# Nanobody substitutions against an LTD domain-containing protein

A binder at this site has to cover exposed nonpolar side chains while also accommodating the charged residues, polar side chains and backbone groups beside them. The target is an LTD domain-containing protein from Paracoccaceae, possibly a single domain of it, and the binder is a 123-residue nanobody.

Target sequence: MATTAYSLVEDWIAQNRYTASGDTDIILSNTGARIVTWSLTDTNAKPQITVKQGHPVLPFQSRAMRLKDGERIWLAGENATASLGV

Starting nanobody: QVQLVESGGGVVQPGRSLRLSCAASGFTDDFYIMGWYRQAPGKQRELVASIDIDNGETNYADSVKGRFTISRDNSKNTMYLQMNSLKPEDTAVYYCARMGIDPSSYEWIGAYWGQGTQVTVSS

In silico complex, binder last:
């Protein structure tokens, strides 16, 4: 299992995007006191919703999920931090 | 000028009970999640209990299930944590947190935190 740390911003940016290669189980962890939001896309184009409209991971919580081959998960949150375990 | 004020912390013997309170003022959001978190020295802050104010759904850390109960007072905007059968490992600073949603845009406003209240369980 590999874990990547992210320092997040209030925007969907490529630096905070992970692309699944094959069907992939992940653990997304909010490692801080801010709300982390996430969104999925099928392409490298940024999500159409605002970052604050994304799905939340509350402070210090984790969420397990499965990404389909080629899915991108985008992470955001003003001054938030997260980790992604693959 | 939003404010969260925790109270009810103290020093107690193992097996005893405490009730923490979190009084919220100045908030205008209609949808939010309230949570009690704790942080022991040298450890990461962890969620202890949460309640979704809109639908009443609660969640608890495994370490406190059956011993702790989160509740609210509908008339006073106050959240409680009833802590029974306290153990030394429950010793921590307990924080109240509020995670609000803007009802017009369905955007997460962010998390607001109280200053914390100390709970110490020791003989």
């Amino acid at each position: 299992m590999a874990t990547t740390a992210y320092s997040l911003v209030e925007d969907w940016i490529a630096q905070n995007r992970y692309t699944a290669s094959g069907d992939t189980d992940i653990i997304l962890s909010n490692t801080g006191a801010r709300i982390v939001t996430w969104s999925l896309t099928d392409t490298n184009a940024k999500p159409q919703i605002t970052v604050k409209q994304g799905h939340p991971v509350l402070p210090f919580q984790s969420r397990a999920m499965r990404l389909k081959d080629g899915e991108r998960i985008w992470l955001a949150g003003e001054n938030a931090t997260a980790s992604l375990g693959v | 000028q939003v404010q969260l004020v925790e109270s009810g912390g103290g020093v107690v013997q193992p097996g005893r009970s405490l009730r923490l309170s979190c009084a919220a003022s100045g908030f205008t959001d209609d949808f939010y999640i309230m949570g009690w978190y704790r942080q022991a020295p040298g450890k990461q802050r962890e969620l202890v209990a949460s309640i979704d104010i809109d639908n009443g759904e609660t969640n608890y850390a495994d370490s406190v299930k059956g011993r702790f109960t989160i509740s609210r007072d509908n008339s006073k905007n106050t959240m409680y944590l009833q802590m029974n059968s306290l153990k030394p490992e429950d010793t921590a600073v307990y924080y109240c947190a509020r995670m609000g949603i803007d009802p017009s845009s369905y955007e997460w406003i962010g998390a607001y935190w109280g200053q914390g209240t100390q709970v110490t369980v020791s003989s």

All structures and binding outcomes here are computed, not measured in the lab. Numbering runs sequentially along each chain and follows no antibody scheme.

The target's nonpolar surface includes Ala33, Ile35, Pro56, Leu58, Pro59 and Phe60, with Arg34, Thr50, Lys52, Gln53 and Gln61 as polar neighbors. Each mutant is compared with the reference, the best design so far, which is initially the starting nanobody.

## Isoleucine 33 to valine and alanine 111 to methionine

Isoleucine 33 to valine with alanine 111 to methionine — predicted effect: strongly unfavorable for binding. In the reference, binder Ile33 in CDR1 rests against target Leu58, while Ala111 in CDR3 grazes target Ala33, Ile35 and Pro59. The mutant has no reliable modelled placement. Valine may fall short, or methionine may crowd the interface, but the two effects cannot be separated. Neither substitution is kept.

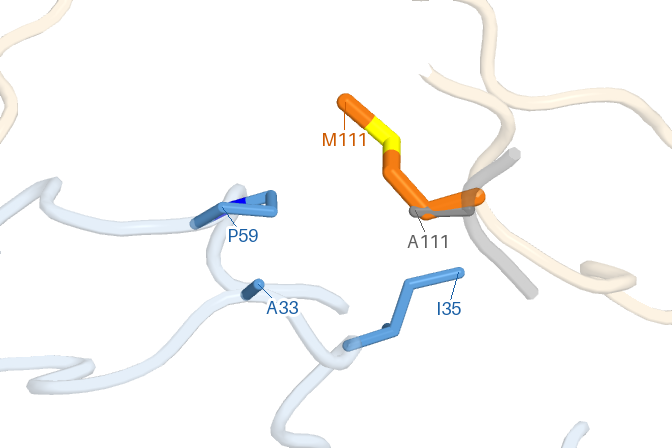
Alanine 111 to methionine, with the old side chain in gray, the new one in orange, and target Ala33, Ile35 and Pro59 in blue. Dashes in these pictures mark polar contacts in a single prediction; the description keeps to bonds found in a majority of the models.

## Isoleucine 53 to serine and methionine 99 to phenylalanine

The form of the binder with isoleucine 53 to serine and methionine 99 to phenylalanine is predicted to grip the target more tightly. Binder position 53, in CDR2, makes no consistent contact as either residue. In CDR3, Phe99 meets target Ile35, Leu58 and Pro59, as methionine does, while binder Trp108 loses its contact with Leu58.

A rigid, nonpolar ring plausibly covers this patch better than a flexible chain, although an indirect contribution from the serine cannot be excluded. Both substitutions enter the reference.

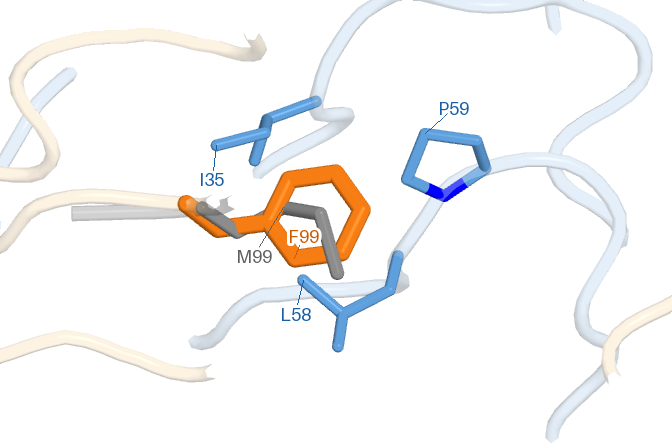
Methionine 99 to phenylalanine beside target Ile35, Leu58 and Pro59.

## Serine 105 to alanine

With serine 105 to alanine, the modelled grip is about as tight as before. Both residues hydrogen-bond to target Gln53 through the CDR3 backbone, which suggests that the serine hydroxyl adds little. The reference keeps Ser105.

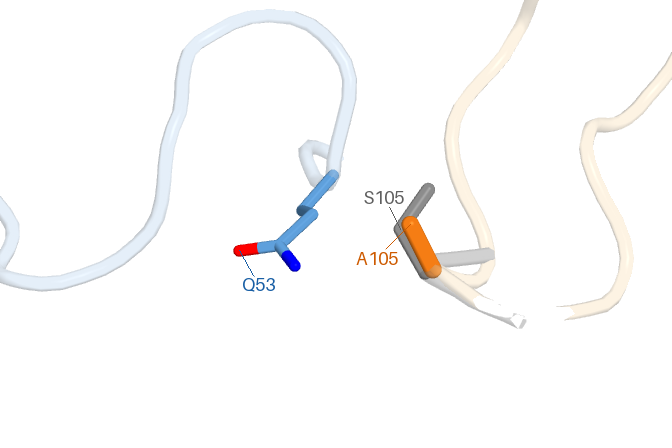
Serine 105 to alanine beside target Gln53.

## Glutamate 107 to arginine and tryptophan 108 to valine

Introducing glutamate 107 to arginine and tryptophan 108 to valine is expected to lower binding sharply. In the reference CDR3, Glu107 hydrogen-bonds to target Thr50 and lies against Lys52 and Gln53. Binder Trp108 covers target Ile35 and Pro56, and its backbone hydrogen-bonds to that of Lys52.

The mutant cannot be placed with confidence and is dropped. Arginine may be repelled by the target lysine, and valine offers far less surface than tryptophan, so either could be responsible.

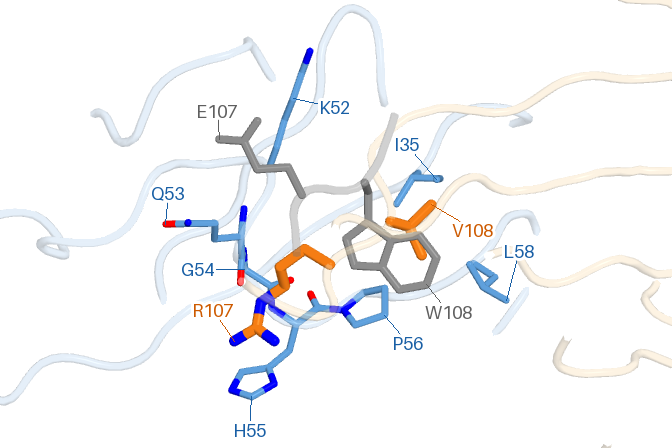
Glutamate 107 to arginine and tryptophan 108 to valine, laid onto the earlier design's pose, with target residues including Ile35, Lys52, Gln53 and Pro56.

## Tryptophan 108 to arginine

With tryptophan 108 to arginine, the computed complex seems much more loosely bound. The reference seats an indole ring on target Ile35 and Pro56, whereas the mutant yields no dependable arrangement. A flexible, charged side chain is probably a poor cover for these nonpolar residues. This substitution shows that position 108 is sensitive on its own, and Trp108 stays.

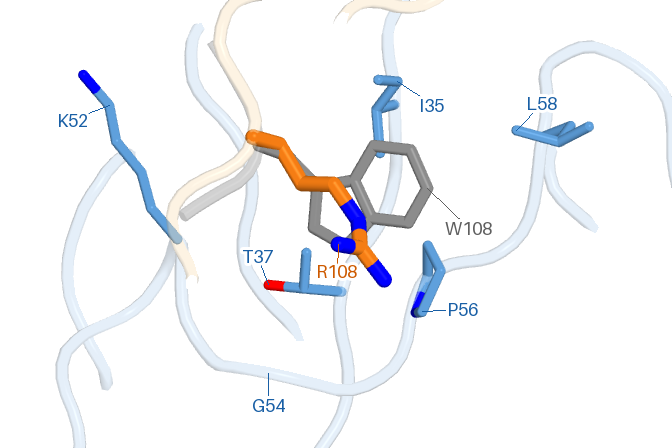
Tryptophan 108 to arginine among target Ile35, Thr37, Lys52, Gly54, Pro56 and Leu58.

## Phenylalanine 99 to tyrosine

The binder receives one substitution, phenylalanine 99 to tyrosine, and the predicted outcome is a steep decline in binding. Both rings contact target Ile35, Leu58 and Pro59, so the contacts do not explain the loss. One possibility is that the added hydroxyl gives up its water without finding a partner on this nonpolar patch. Phe99 is retained.

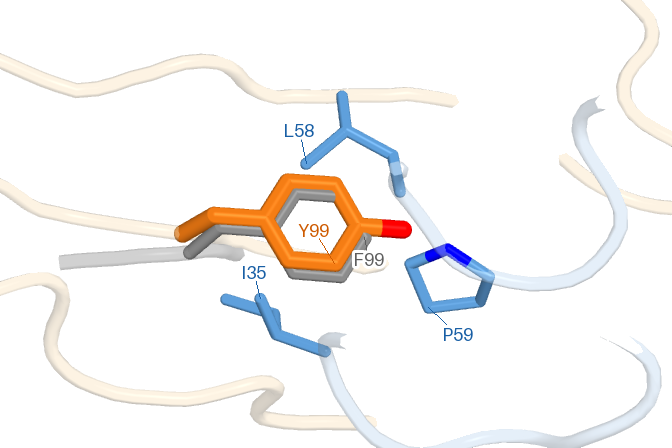
Phenylalanine 99 to tyrosine beside target Ile35, Leu58 and Pro59.

## Glycine 110 to tyrosine

Glycine 110 to tyrosine — computed effect: strongly unfavorable for binding. This CDR3 position only brushes target Ile35 before and after, so the large ring gains no substantial contact. The cause may lie within the loop, since glycine allows backbone angles and close approaches that tyrosine resists. The reference keeps Gly110.

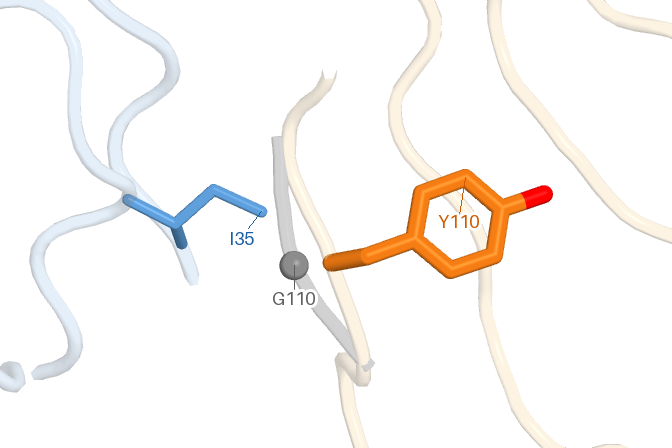
Glycine 110 to tyrosine near target Ile35.

## Serine 105 to leucine

The serine 105 to leucine form is predicted to hold the target about as tightly as the reference. Its backbone hydrogen bond to target Gln53 persists. As with alanine, the interaction appears indifferent to the side chain, and the substitution is not adopted.

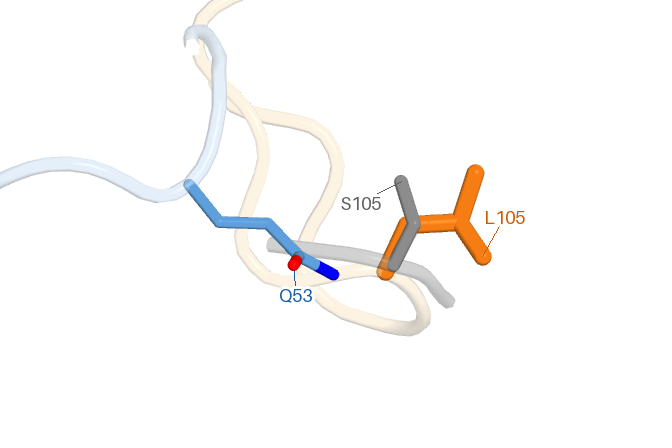
Serine 105 to leucine beside target Gln53.

## Tyrosine 106 to glutamate and tryptophan 108 to aspartate

With tyrosine 106 to glutamate and tryptophan 108 to aspartate, the modelled grip is far looser than before. Binder Asp108 keeps none of tryptophan's contacts with target Ile35, Pro56 and Lys52. Glu106 gains a backbone hydrogen bond to target Lys52, where tyrosine only skims Lys52 and Gln53, and binder Ile109 also settles against that lysine.

Meanwhile, binder Ser105 loses its bond to target Gln53, and Glu107 parts from target Thr50 and Lys52. The loop seems to shift, plausibly for want of the tryptophan, though Glu106 may contribute. Both substitutions are set aside.

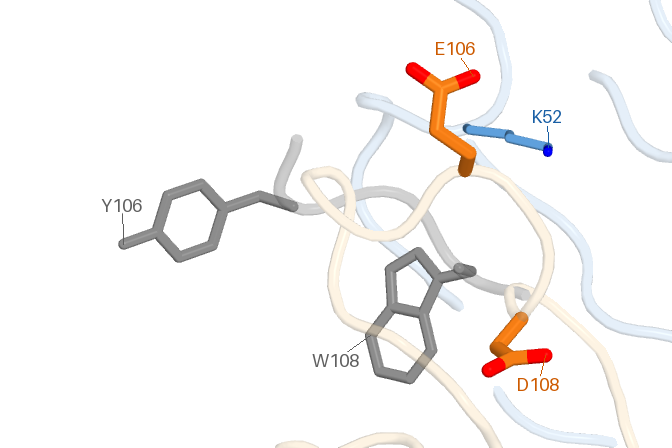
Tyrosine 106 to glutamate and tryptophan 108 to aspartate near target Lys52, with the old binder laid onto the new pose.

## Proline 103 to serine

Introducing proline 103 to serine is expected to raise binding. Neither residue holds a lasting contact with the target, so the gain has no direct explanation at the interface. Removing proline's backbone constraint may let CDR3 adopt its bound shape more easily. Ser103 joins the reference.

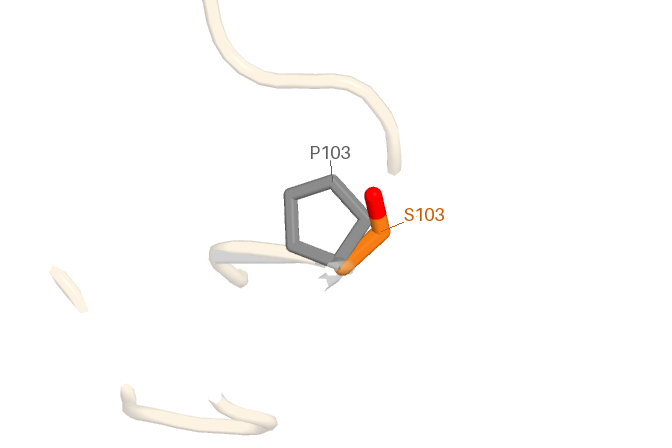
Proline 103 to serine, with no target residue close enough to be drawn.

## Isoleucine 109 to leucine

With isoleucine 109 to leucine, the computed complex seems more tightly bound. Again, neither residue steadily engages the target. Leucine branches farther from the backbone, which might ease the loop's conformation between binder Trp108 and Gly110. Leu109 is carried forward.

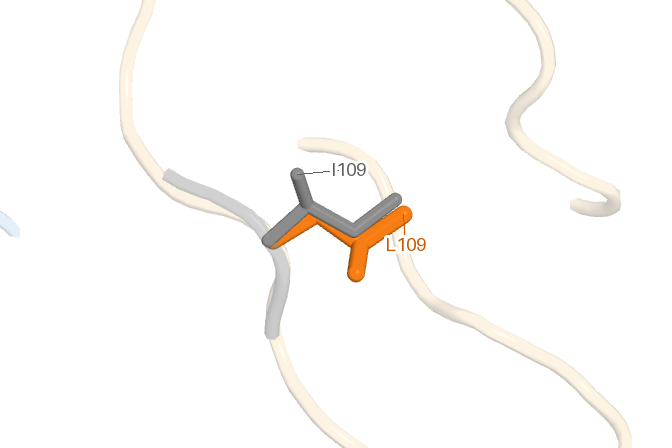
Isoleucine 109 to leucine, with no target residue near enough to be shown.

## Phenylalanine 99 to tyrosine and alanine 111 to valine

Two substitutions are made, phenylalanine 99 to tyrosine and alanine 111 to valine, and the predicted outcome is a large decline in binding. Tyr99 retains the contacts with target Ile35, Leu58 and Pro59. Val111 presses on target Pro59, whereas alanine lightly touches Ala33, Arg34 and Ile35. Tyrosine alone is costly in an earlier reference, so valine's share is unknown. Neither is kept.

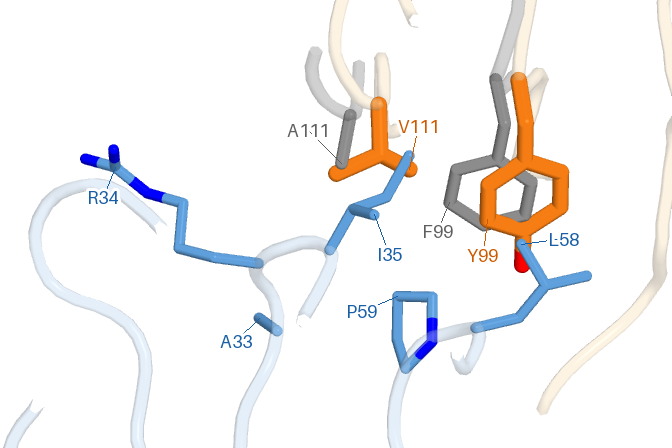
Phenylalanine 99 to tyrosine and alanine 111 to valine with target Ala33, Arg34, Ile35, Leu58 and Pro59.

## Glutamate 107 to tyrosine and alanine 111 to aspartate

Glutamate 107 to tyrosine with alanine 111 to aspartate — predicted effect: strongly unfavorable for binding. Tyr107 still lies against target Lys52 and Gln53 but lacks glutamate's hydrogen bond to Thr50. Asp111 sits more closely than alanine against target Arg34 and Ile35, forming a salt bridge with the arginine and a hydrogen bond to the isoleucine's backbone.

These new interactions may not repay the cost of stripping water from aspartate, or the loss of glutamate may dominate. The reference is unchanged.

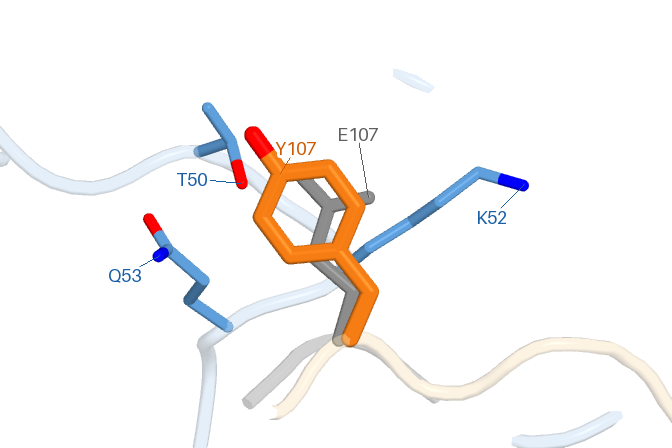
Glutamate 107 to tyrosine beside target Thr50, Lys52 and Gln53.

## Phenylalanine 99 to tyrosine alongside Ser103 and Leu109

The phenylalanine 99 to tyrosine form of the current reference is predicted to grip much less tightly. The ring again meets target Ile35, Leu58 and Pro59, but binder Tyr37, in the framework, no longer rests on Pro59. The hydroxyl appears poorly accommodated in this background too, and Phe99 stays.

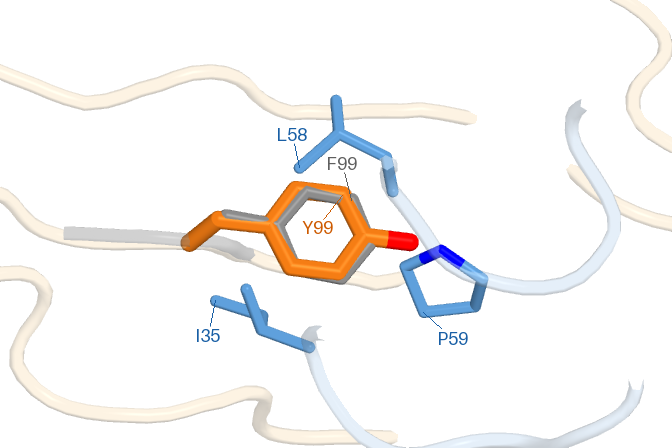
Phenylalanine 99 to tyrosine with target Ile35, Leu58 and Pro59.

## Alanine 111 to tryptophan

The alanine 111 to tryptophan mutant's modelled grip is far looser than before. Tryptophan lies against target Arg34 and Ile35, which alanine hardly reaches. The added contact brings no net benefit, perhaps because fitting so large a ring strains the surrounding interface. Ala111 remains.

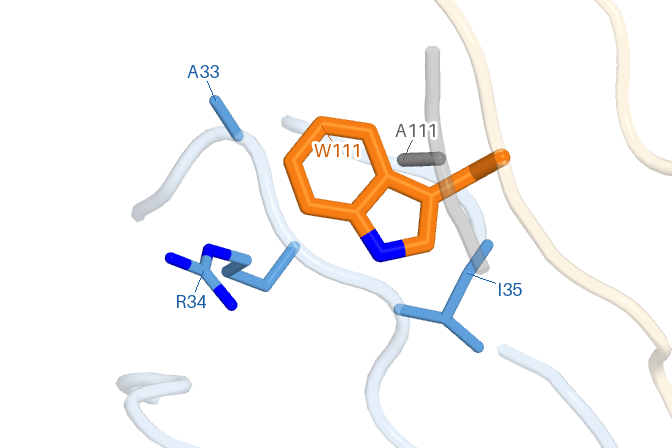
Alanine 111 to tryptophan beside target Ala33, Arg34 and Ile35.

## Phenylalanine 99 to tryptophan

Introducing phenylalanine 99 to tryptophan is expected to lower binding greatly. Trp99 still contacts target Ile35, Leu58 and Pro59, but the binder's framework Trp113 loses its contact with target Phe60. Both tryptophan and tyrosine add bulk and a polar group, and either feature could disturb a close nonpolar fit. The reference keeps Phe99.

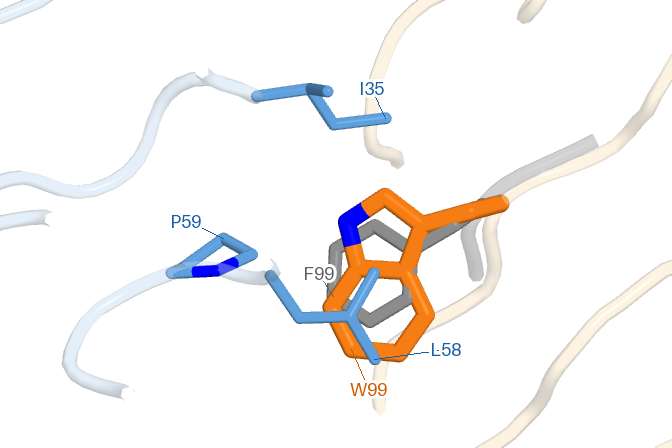
Phenylalanine 99 to tryptophan beside target Ile35, Leu58 and Pro59.

## Tryptophan 108 to leucine

With tryptophan 108 to leucine, the computed complex seems much more loosely bound. Leu108 preserves the backbone hydrogen bond with target Lys52 and the contact with Pro56, but loses Ile35. Nonpolar character alone seems insufficient, and the indole's breadth probably matters. Trp108 is retained.

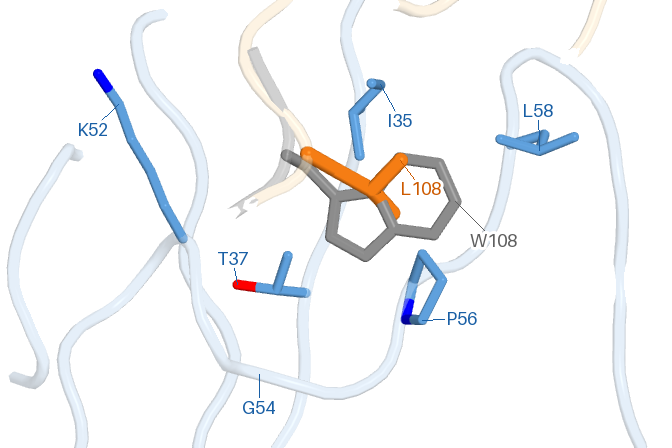
Tryptophan 108 to leucine among target Ile35, Thr37, Lys52, Gly54, Pro56 and Leu58.

## The resulting design

Best design of the series: QVQLVESGGGVVQPGRSLRLSCAASGFTDDFYIMGWYRQAPGKQRELVASIDSDNGETNYADSVKGRFTISRDNSKNTMYLQMNSLKPEDTAVYYCARFGIDSSSYEWLGAYWGQGTQVTVSS

It carries isoleucine 53 to serine, methionine 99 to phenylalanine, proline 103 to serine and isoleucine 109 to leucine. Its predicted binding is far better than that of the starting nanobody, and its interface is modelled with confidence.

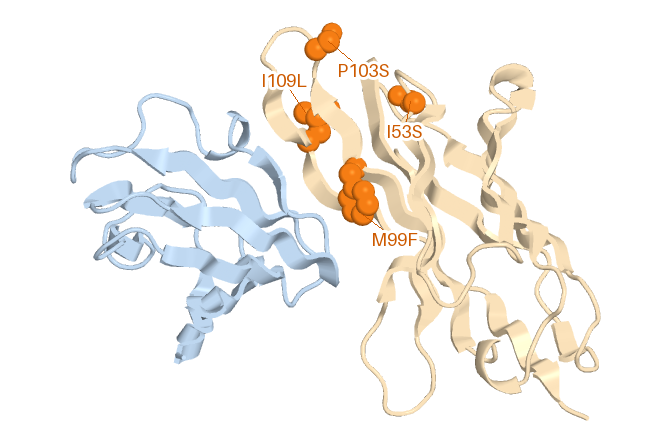
The whole final complex, with the target in pale blue, the binder in pale orange, and side chains that differ from the start as orange spheres.

## What this target wants from a binder

The predictions favor two well-fitted aromatic side chains in CDR3: Phe99 over target Ile35, Leu58 and Pro59, and Trp108 across target Ile35 and Pro56. Beside them, the binder's backbone at positions 105 and 108 bonds to target Gln53 and Lys52, respectively, and position 105 accepts serine, alanine or leucine. Binder Glu107 bonds to target Thr50 and seems worth keeping, although no mutant tests it alone.

The rest of the modelled interface comes from CDR1 and the framework, where individual preferences remain untested. Binder Ile33 meets target Leu58, binder Arg45 meets target Phe60, and binder Leu47 meets target Gln61. Binder Tyr37 and Trp113 cover target Pro59 and Phe60 while hydrogen-bonding to the target backbone.

Within CDR3, the predictions also favor small residues at 110 and 111, together with Ser103 and Leu109, which may help shape the loop. They argue against rings larger or more polar than phenylalanine at 99, smaller or charged replacements for Trp108, and bulky rings at 110 or 111, even when these add contact with the target.